# Reshaping a minibinder against a FadR/GntR family regulator

The target is a bacterial FadR/GntR family transcriptional regulator: MPLSAQQLAAQKNLSYVLAEKLAQRILKGEYEPGTILPGEIELGEQFGVSRTAVREAVKTLTAKGMVLPRPRIGTRVMPQSNWNFLDQELLTWWMTEENFHQVIAPPPPPPPPPPPPPPPPPP

The starting design is a 69-residue minibinder: SWRRWRIAVRMYEVRMAIAILRAPLRPAERSERNDQPLIQNIRRTIRTWQRELAELQAADAADAAAGDD

Modelled complex:
């Protein structure tokens, strides 16, 4: 049976939270560049999530250049020179964990959204 | 206009990305441990963000000239 939209959203939320937690461990040095992450079963047990959620989290980190999964070897942590800094989610994680709070002149926030257009007149 | 608002939001995001990347760049360039591969990744990324920012600025100016709020 295919997953419902609600089940897919819940699964994606869990994998996103796990991806962020793993990224934080990499940034803090708990998983150093060149080392292998714990396997899918072990990560699922540590974080109380399914193996599918672990795979999606690893896939997310792979797309960001933070890790490199290899069959039968494991998922290798990559150096920051390999990271995709065009990924704004990665930038947010990276700045917070590296204490790069020295963004000296942040740009002004955007204006609020315009009001929605009026509904069309009835027939 | 919703289009100009979406452009403004995206310009803010791009400017923030550039600012975030610039903050560590200067210390890294001055460091005894000059990490050239990381510095080059950051510089290349900033250039890419800067190109997108220029395109957004042009699109916003075009919308303003057309009267599209």
């Amino acid at each position: 049976m295919p997953l419902s939209a609600q089940q897919l959203a819940a699964q994606k939320n869990l994998s996103y939270v796990l991806a962020e937690k793993l990224a934080q461990r990499i940034l803090k040095g708990e998983y150093e560049p060149g080392t292998i992450l714990p396997g899918e079963i072990e990560l699922g047990e540590q974080f109380g999530v399914s193996r599918t959620a672990v795979r999606e989290a690893v896939k997310t980190l792979t797309a960001k250049g933070m890790v490199l999964p290899r069959p039968r070897i494991g998922t290798r942590v990559m150096p920051q020179s390999n990271w995709n800094f065009l990924d704004q989610e990665l930038l947010t994680w990276w700045m917070t964990e590296e204490n790069f709070h020295q963004v000296i002149a942040p740009p002004p926030p955007p204006p609020p959204p315009p009001p929605p257009p009026p509904p069309p007149p009835p027939p | 206009s919703w289009r100009r608002w979406r452009i403004a939001v995206r310009m803010y995001e791009v400017r923030m990305a550039i600012a975030i990347l610039r903050a560590p760049l200067r210390p890294a360039e001055r460091s005894e441990r000059n990490d050239q591969p990381l510095i080059q990744n950051i510089r290349r990324t900033i250039r890419t963000w800067q190109r997108e920012l220029a395109e957004l600025q042009a699109a916003d100016a075009a919308d303003a000239a057309a009267g599209d709020d």

The site has two parts. A largely helical patch, from target Q80 to E98, offers the hydrophobic side chains F85, L86, L91, W94 and M95 among polar groups. A loop follows, running from V103 into a long stretch of prolines.

The binder's first helix lays W2, W5, Y12 and M16 along those prolines, then meets the patch with I20, L21 and P24. Its second helix contacts the patch through L38, N41, T45, T48 and W49. All structures here are computed, and each binding outcome is a prediction from a modeled interface, not a measurement. The starting design is the first running best.

## A23M+L38S+W49V

For the A23M+L38S+W49V variant, predicted affinity falls sharply relative to the running best. The binder cannot be placed reliably, so only the old contacts offer clues. W49 lies against target L86 and Q88 and hydrogen-bonds to the F85 backbone, which valine's side chain cannot do. Serine also removes the hydrophobic bulk that L38 sets against F85.

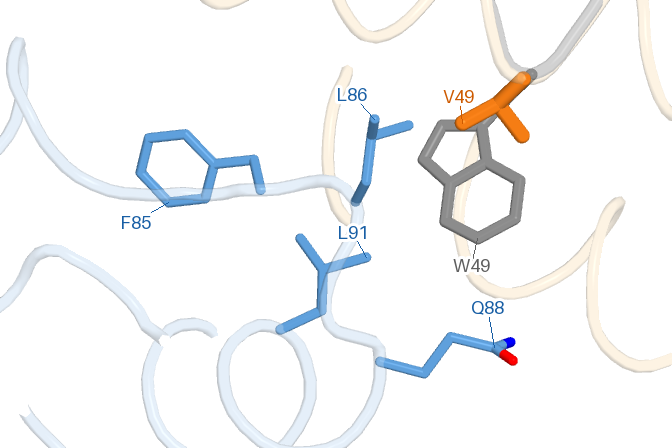
W49V overlaid on the earlier pose, with the old side chain gray, the new one orange, and target F85, L86, Q88 and L91 blue. Dashes in these pictures mark polar contacts in a single prediction; the text follows the consensus of the predictions, so the two can differ.

## L21M+A23F

L21M+A23F is predicted to render the binder far less potent at binding the target. M21 keeps leucine's partners, but F23 leaves target Q102 and V103 for F100, P107 and P108. The binder shifts, and its W5 loses hold of target P111. The large ring may not fit where alanine sits.

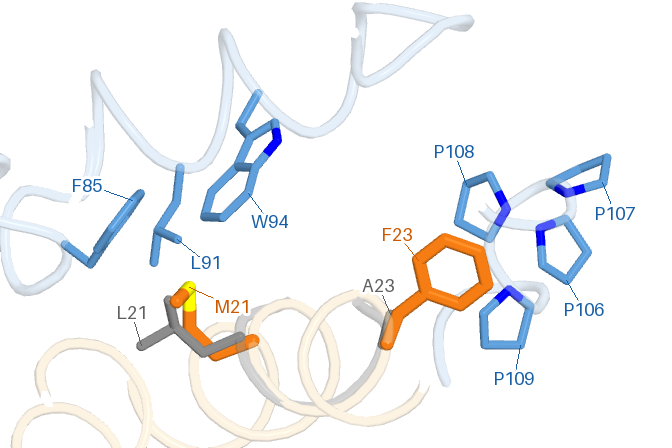
L21M+A23F near target F85, L91, W94 and P106 to P109, with the old binder overlaid on the new pose.

## W2Y+L21Q+T45A

On this prediction, W2Y+L21Q+T45A would make binding weaker. Y2 retains target P114 but loses P113 and the hydrogen bond to the P115 backbone. Q21 trades contact with target W94 for a hydrogen bond to the F85 backbone, and A45 no longer reaches L86. The new bond apparently does not repay these losses.

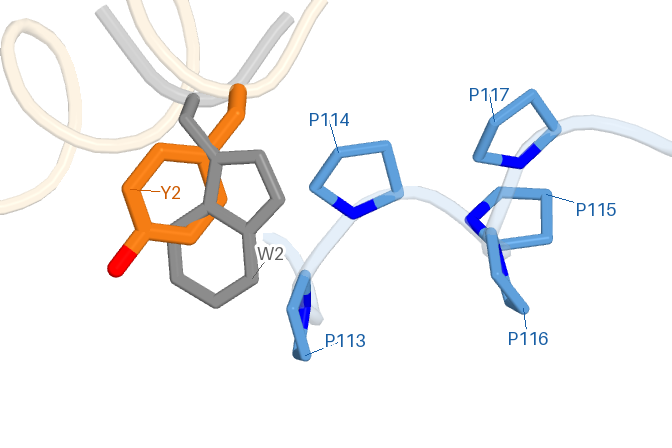
W2Y beside target P113 to P117.

## P37Y+I42W

P37Y+I42W is expected to leave the binder binding much less tightly. The original residues only graze the target, P37 at S81 and I42 at W94. Large aromatics may crowd these margins, though without a dependable model of the complex that remains a guess.

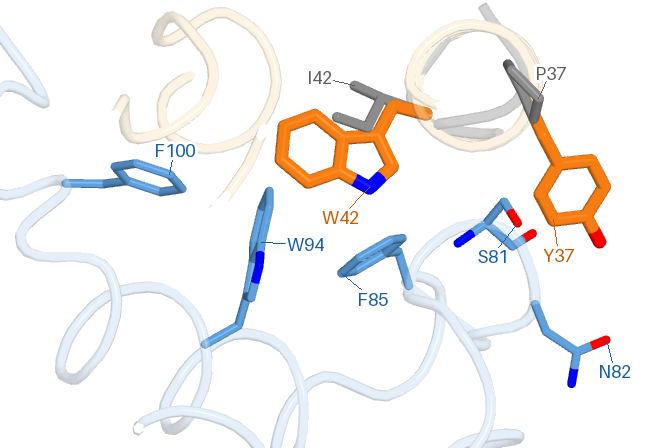
P37Y+I42W overlaid on the earlier pose, near target S81, F85 and W94.

## Y12D+P37S+L38A

With Y12D+P37S+L38A in place, the binder is predicted to underperform the running best by a wide margin. Its position on the target becomes uncertain. Y12 ordinarily spans target P107 to P110, and aromatic faces pair well with proline rings, so a small, charged aspartate is probably a poor substitute. L38A also trims a side chain that meets target Q80 and F85.

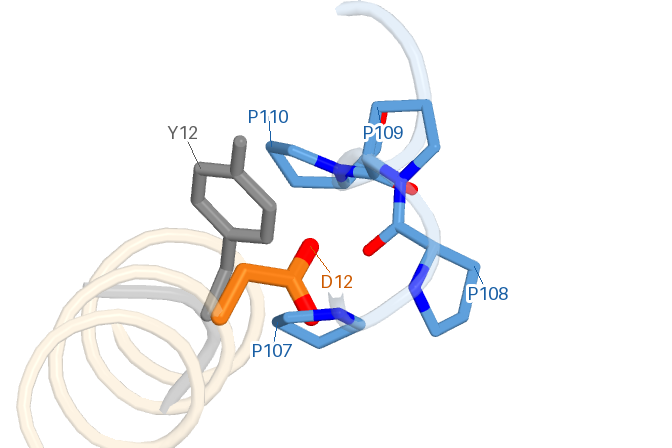
Y12D overlaid on the earlier pose, beside target P107 to P110.

## Y12F+N41F

For Y12F+N41F, computed affinity drops steeply, and no trustworthy pose emerges. Y12F keeps the ring that faces the prolines. N41F removes an amide that hydrogen-bonds to the backbone of target Q80, S81 and W83, making it the likelier cause, although neither change is tested alone.

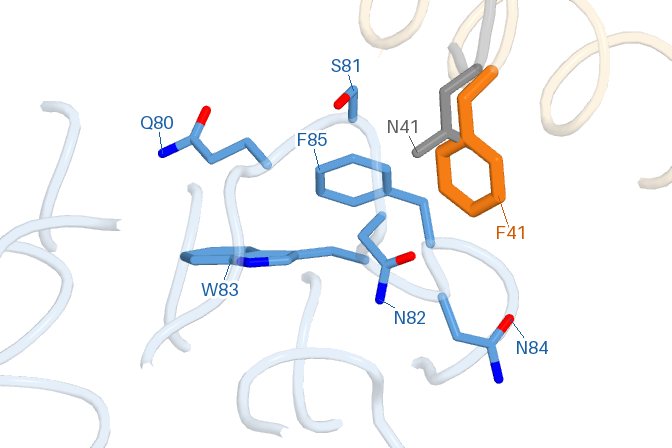
N41F overlaid on the earlier pose, near target Q80 to F85.

## M16S+I42N

M16S+I42N renders the binder much less potent in the prediction, with its placement unresolved. M16 rests on target P107, while I42 skirts W94. Making both polar plausibly weakens hydrophobic cover over both parts of the site.

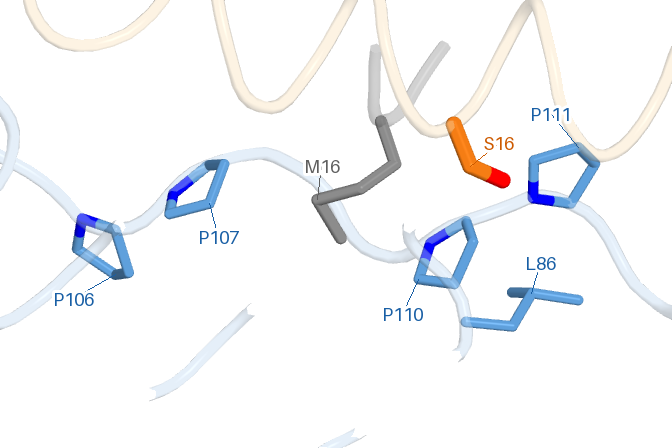
M16S near target P106, P107, P110 and P111.

## W2M+E13Y+L38S

On this prediction, W2M+E13Y+L38S would make binding far weaker. M2 holds only target P114, and S38 keeps Q80 but loses F85. Y13 leans on target Q88 in place of a backbone hydrogen bond, while binder R10 and W49 both lose Q88. The damage may be spread across the interface.

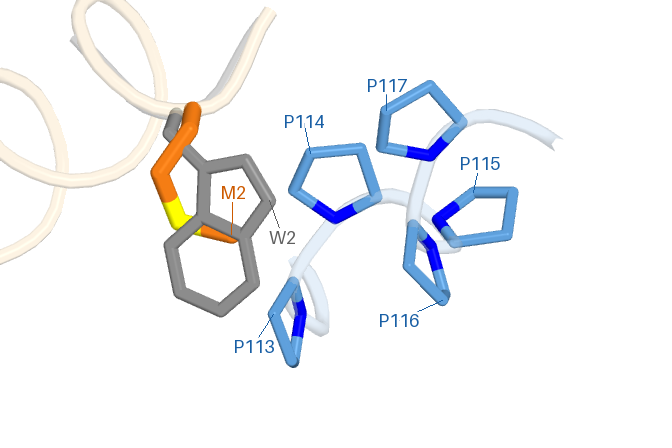
W2M beside target P113 to P117.

## M16F+W49I

M16F+W49I is expected to leave the binder holding the target far less tightly. F16 loses target P107 and finds no steady partner. I49 keeps L86 but gives up Q88 and the bond to the F85 backbone. The pose also shifts, separating binder W5 from target P111.

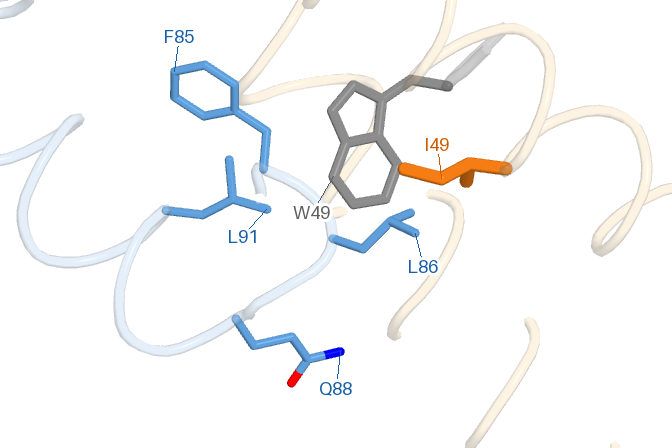
W49I near target F85, L86, Q88 and L91.

## S1V+V14M+N41I

With S1V+V14M+N41I, predicted binding falls far below the running best, and the bound arrangement is unclear. S1 and V14 have little or no target contact to lose. Suspicion therefore falls on N41I, since isoleucine cannot reproduce the amide's hydrogen bonds.

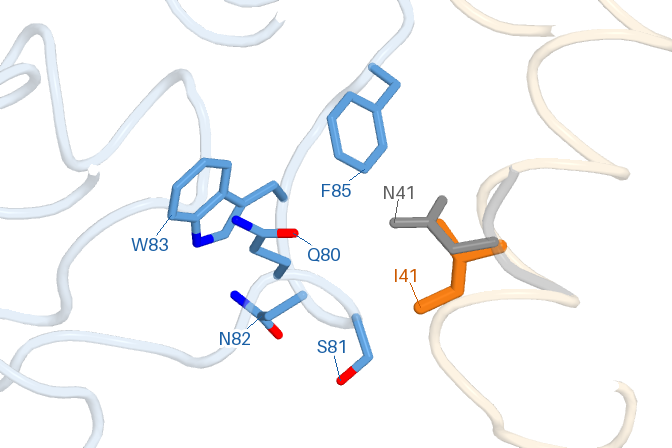
N41I overlaid on the earlier pose, near target Q80, S81, W83 and F85.

## P24M+T48I

For the P24M+T48I variant, predicted affinity rises. P24 touches only target W94, whereas the longer, flexible M24 also reaches F85. I48 keeps threonine's contact with target L86 but presents a wholly nonpolar side chain. Either change could improve the hydrophobic fit, and both carry forward into the new running best.

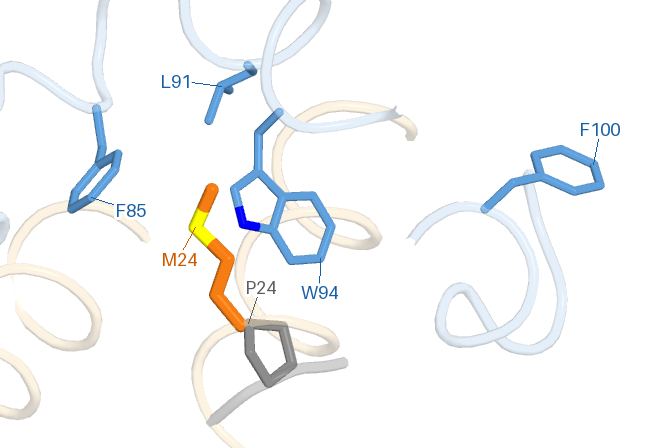
P24M near target F85, L91, W94 and F100.

## P27R+R33E+T45S

P27R+R33E+T45S is predicted to render the binder more potent. P27 merely brushes target Q102, while R27 forms a salt bridge with E98. E33, like the arginine it replaces, has no steady target contact. S45 keeps target F85 and releases L86, and binder M24 and W49 both gain L91. The charge pair and the added packing may each help. All three changes join the running best.

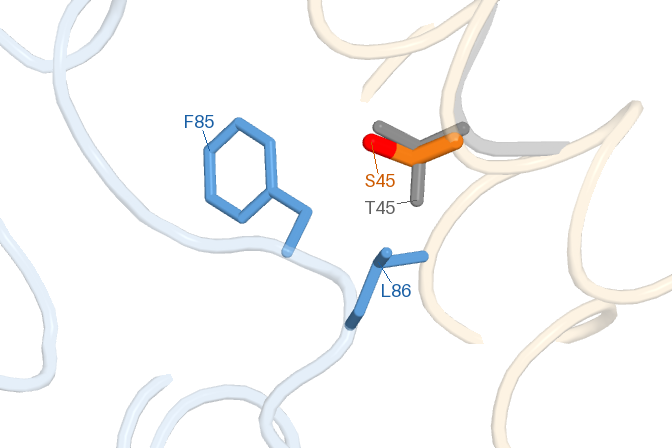
T45S beside target F85 and L86.

## M16Y+A17N

On this prediction, M16Y+A17N would make binding about the same. A17 scarcely reaches target L91, whereas N17 packs against it and hydrogen-bonds to Q88. Y16, however, leaves target P107 and only grazes P109 and P110. Gain and loss may cancel, and neither change is kept.

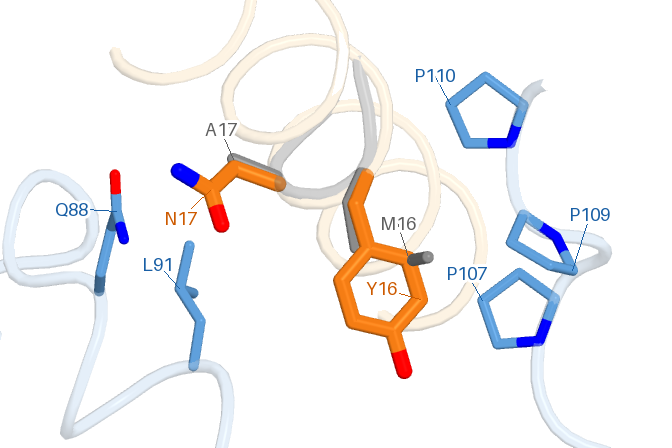
M16Y+A17N near target Q88, L91, P107, P109 and P110, with the old binder overlaid on the new pose.

## W2R+M16Y+A17N

W2R+M16Y+A17N is expected to leave binding about as tight as in the running best. N17 again bonds to target Q88, and Y16 now settles against M95, V103, A105 and P106. R2 surrenders most of tryptophan's contact with target P113 and P114. Position 2 thus seems tolerant here, unless the repositioned Y16 compensates. The running best stands.

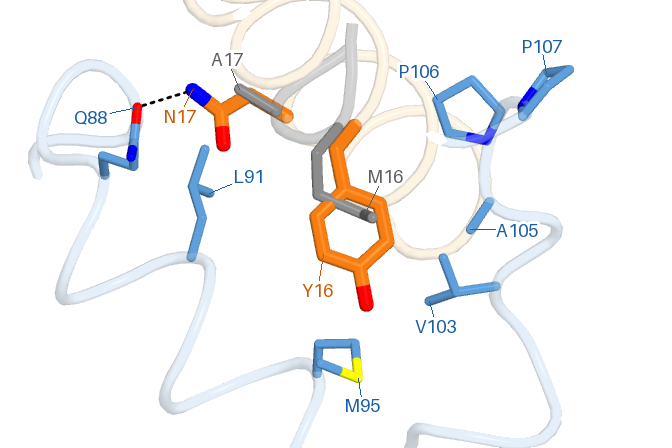
M16Y+A17N near target Q88, M95, V103, A105 and P106.

## E13F+R26I

With E13F+R26I in place, the binder is predicted to underperform the running best. E13 only skims target Q88, while F13 presses on Q88 and M95. Position 26 stays peripheral. Meanwhile binder I20, L21 and M24 all lose target L91, suggesting that the new contacts come at the expense of more useful ones.

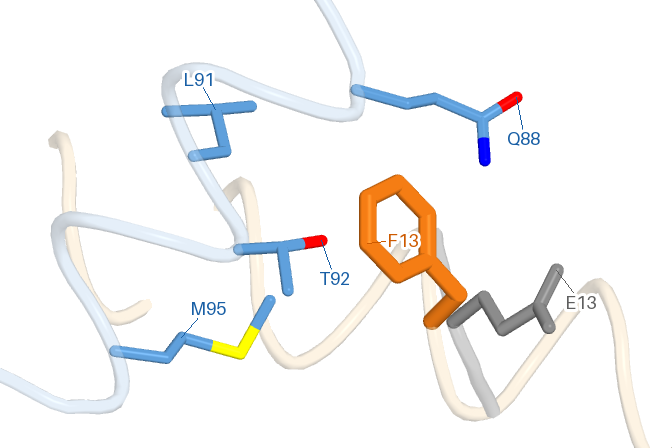
E13F near target Q88, L91, T92 and M95.

## Y12W+W49Y

For Y12W+W49Y, computed affinity stays roughly level. W12 remains on the prolines and adds hydrogen bonds to the backbone of target P107 and P108. Y49 preserves tryptophan's packing and bonds to the backbone of L86 instead of F85. The salt bridge from binder R27 disappears, perhaps offsetting the gains. Neither change carries forward.

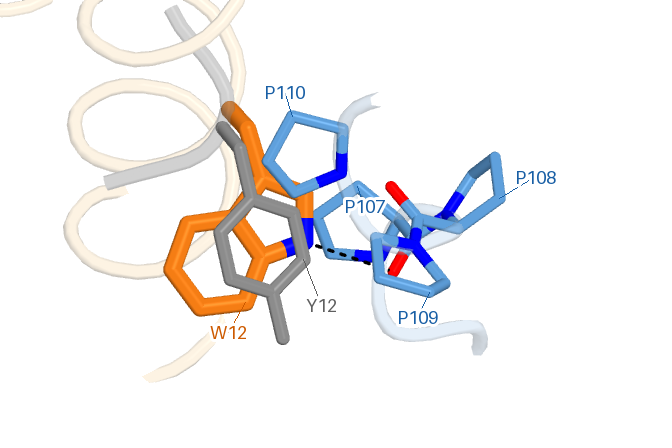
Y12W beside target P107 to P110.

## M24D+N41H

M24D+N41H is predicted to render the binder far less potent, and it yields no reliable pose. Aspartate would put a charge where M24 meets target F85, L91 and W94. Histidine can form hydrogen bonds, but its ring may not match asparagine's fit to the target backbone.

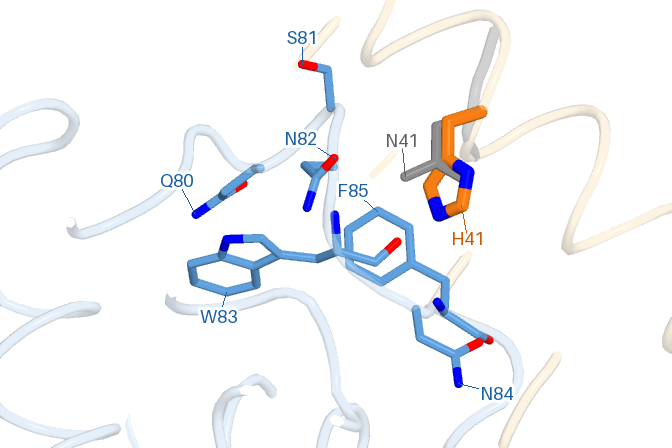
N41H overlaid on the earlier pose, near target Q80 to F85.

## R10Y+W49L

On this prediction, R10Y+W49L would make binding weaker. Y10 loses arginine's hydrogen bond to target Q88. L49 retains L86 but loses Q88, L91 and the F85 backbone bond, and binder S45 also parts from F85. Hydrophobicity alone seems insufficient at position 49, though R10Y may share the blame.

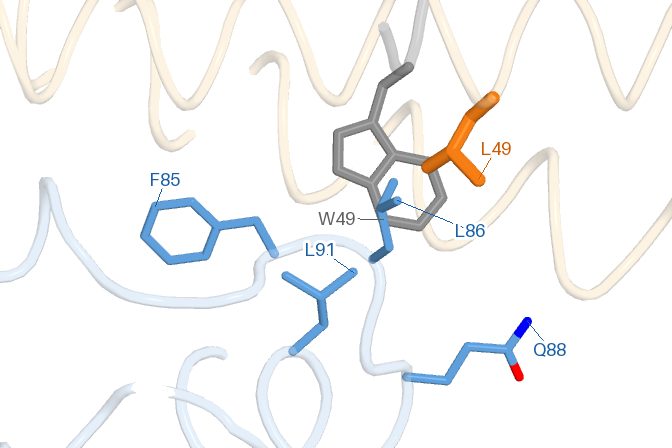
W49L near target F85, L86, Q88 and L91.

## S1G+R27K

S1G+R27K is expected to leave the binder binding about as tightly. G1, like serine, hardly touches target P114. K27 preserves the salt bridge with E98, suggesting that either positive side chain serves. The changes are not adopted.

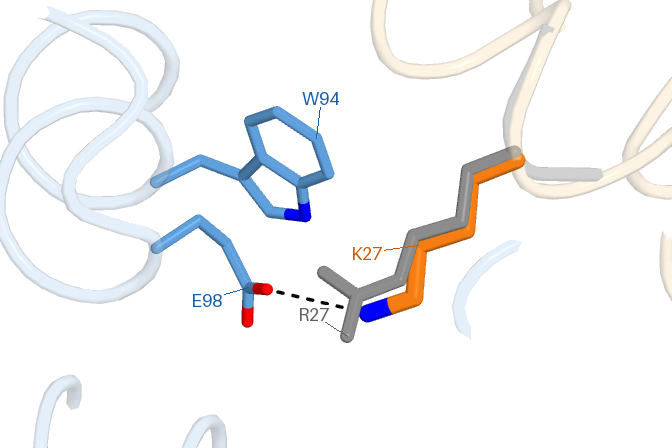
R27K near target W94 and E98.

## The final design

The best design carries P24M+P27R+R33E+T45S+T48I and is predicted to bind far better than the start: SWRRWRIAVRMYEVRMAIAILRAMLRRAERSEENDQPLIQNIRRSIRIWQRELAELQAADAADAAAGDD

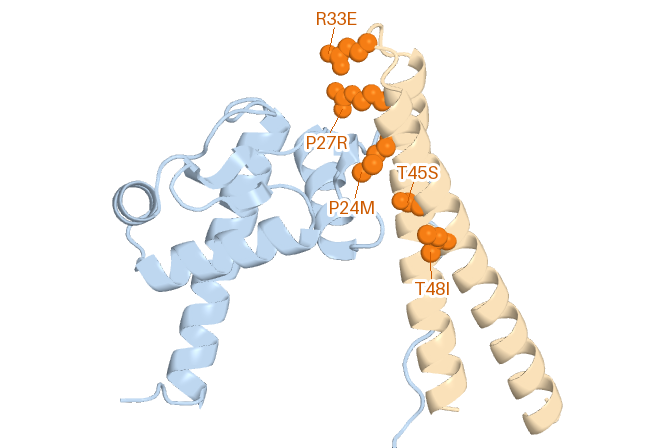
The final complex, with the target pale blue, the binder pale orange, and side chains that differ from the start as orange spheres.

## What this target wants from a binder

Because every variant combines changes, the preferences of single positions are inferences. Along the target's prolines, the predictions favor aromatic faces: binder W5, and tyrosine or tryptophan at position 12. Position 2 appears more forgiving, and position 16 accommodates methionine or, alongside A17N, tyrosine.

On the patch around target F85, L86, L91 and W94, they favor nonpolar side chains at binder positions 20, 21, 24, 38, 42 and 48, with a small serine accepted at 45. Polar contacts look more exacting. Position 41 favors asparagine, since every variant replacing it fares far worse. Position 49 favors an aromatic that can donate a hydrogen bond, either tryptophan or tyrosine. R10 pairs with target Q88, and arginine or lysine at 27 pairs with E98.

The predictions disfavor aspartate at 12 or 24, aliphatic replacements at 49, small residues at 38, and bulky rings at 13, 23, 37 or 42. Above all, they favor added contacts that preserve the existing packing and the hydrogen bonds to the target's backbone.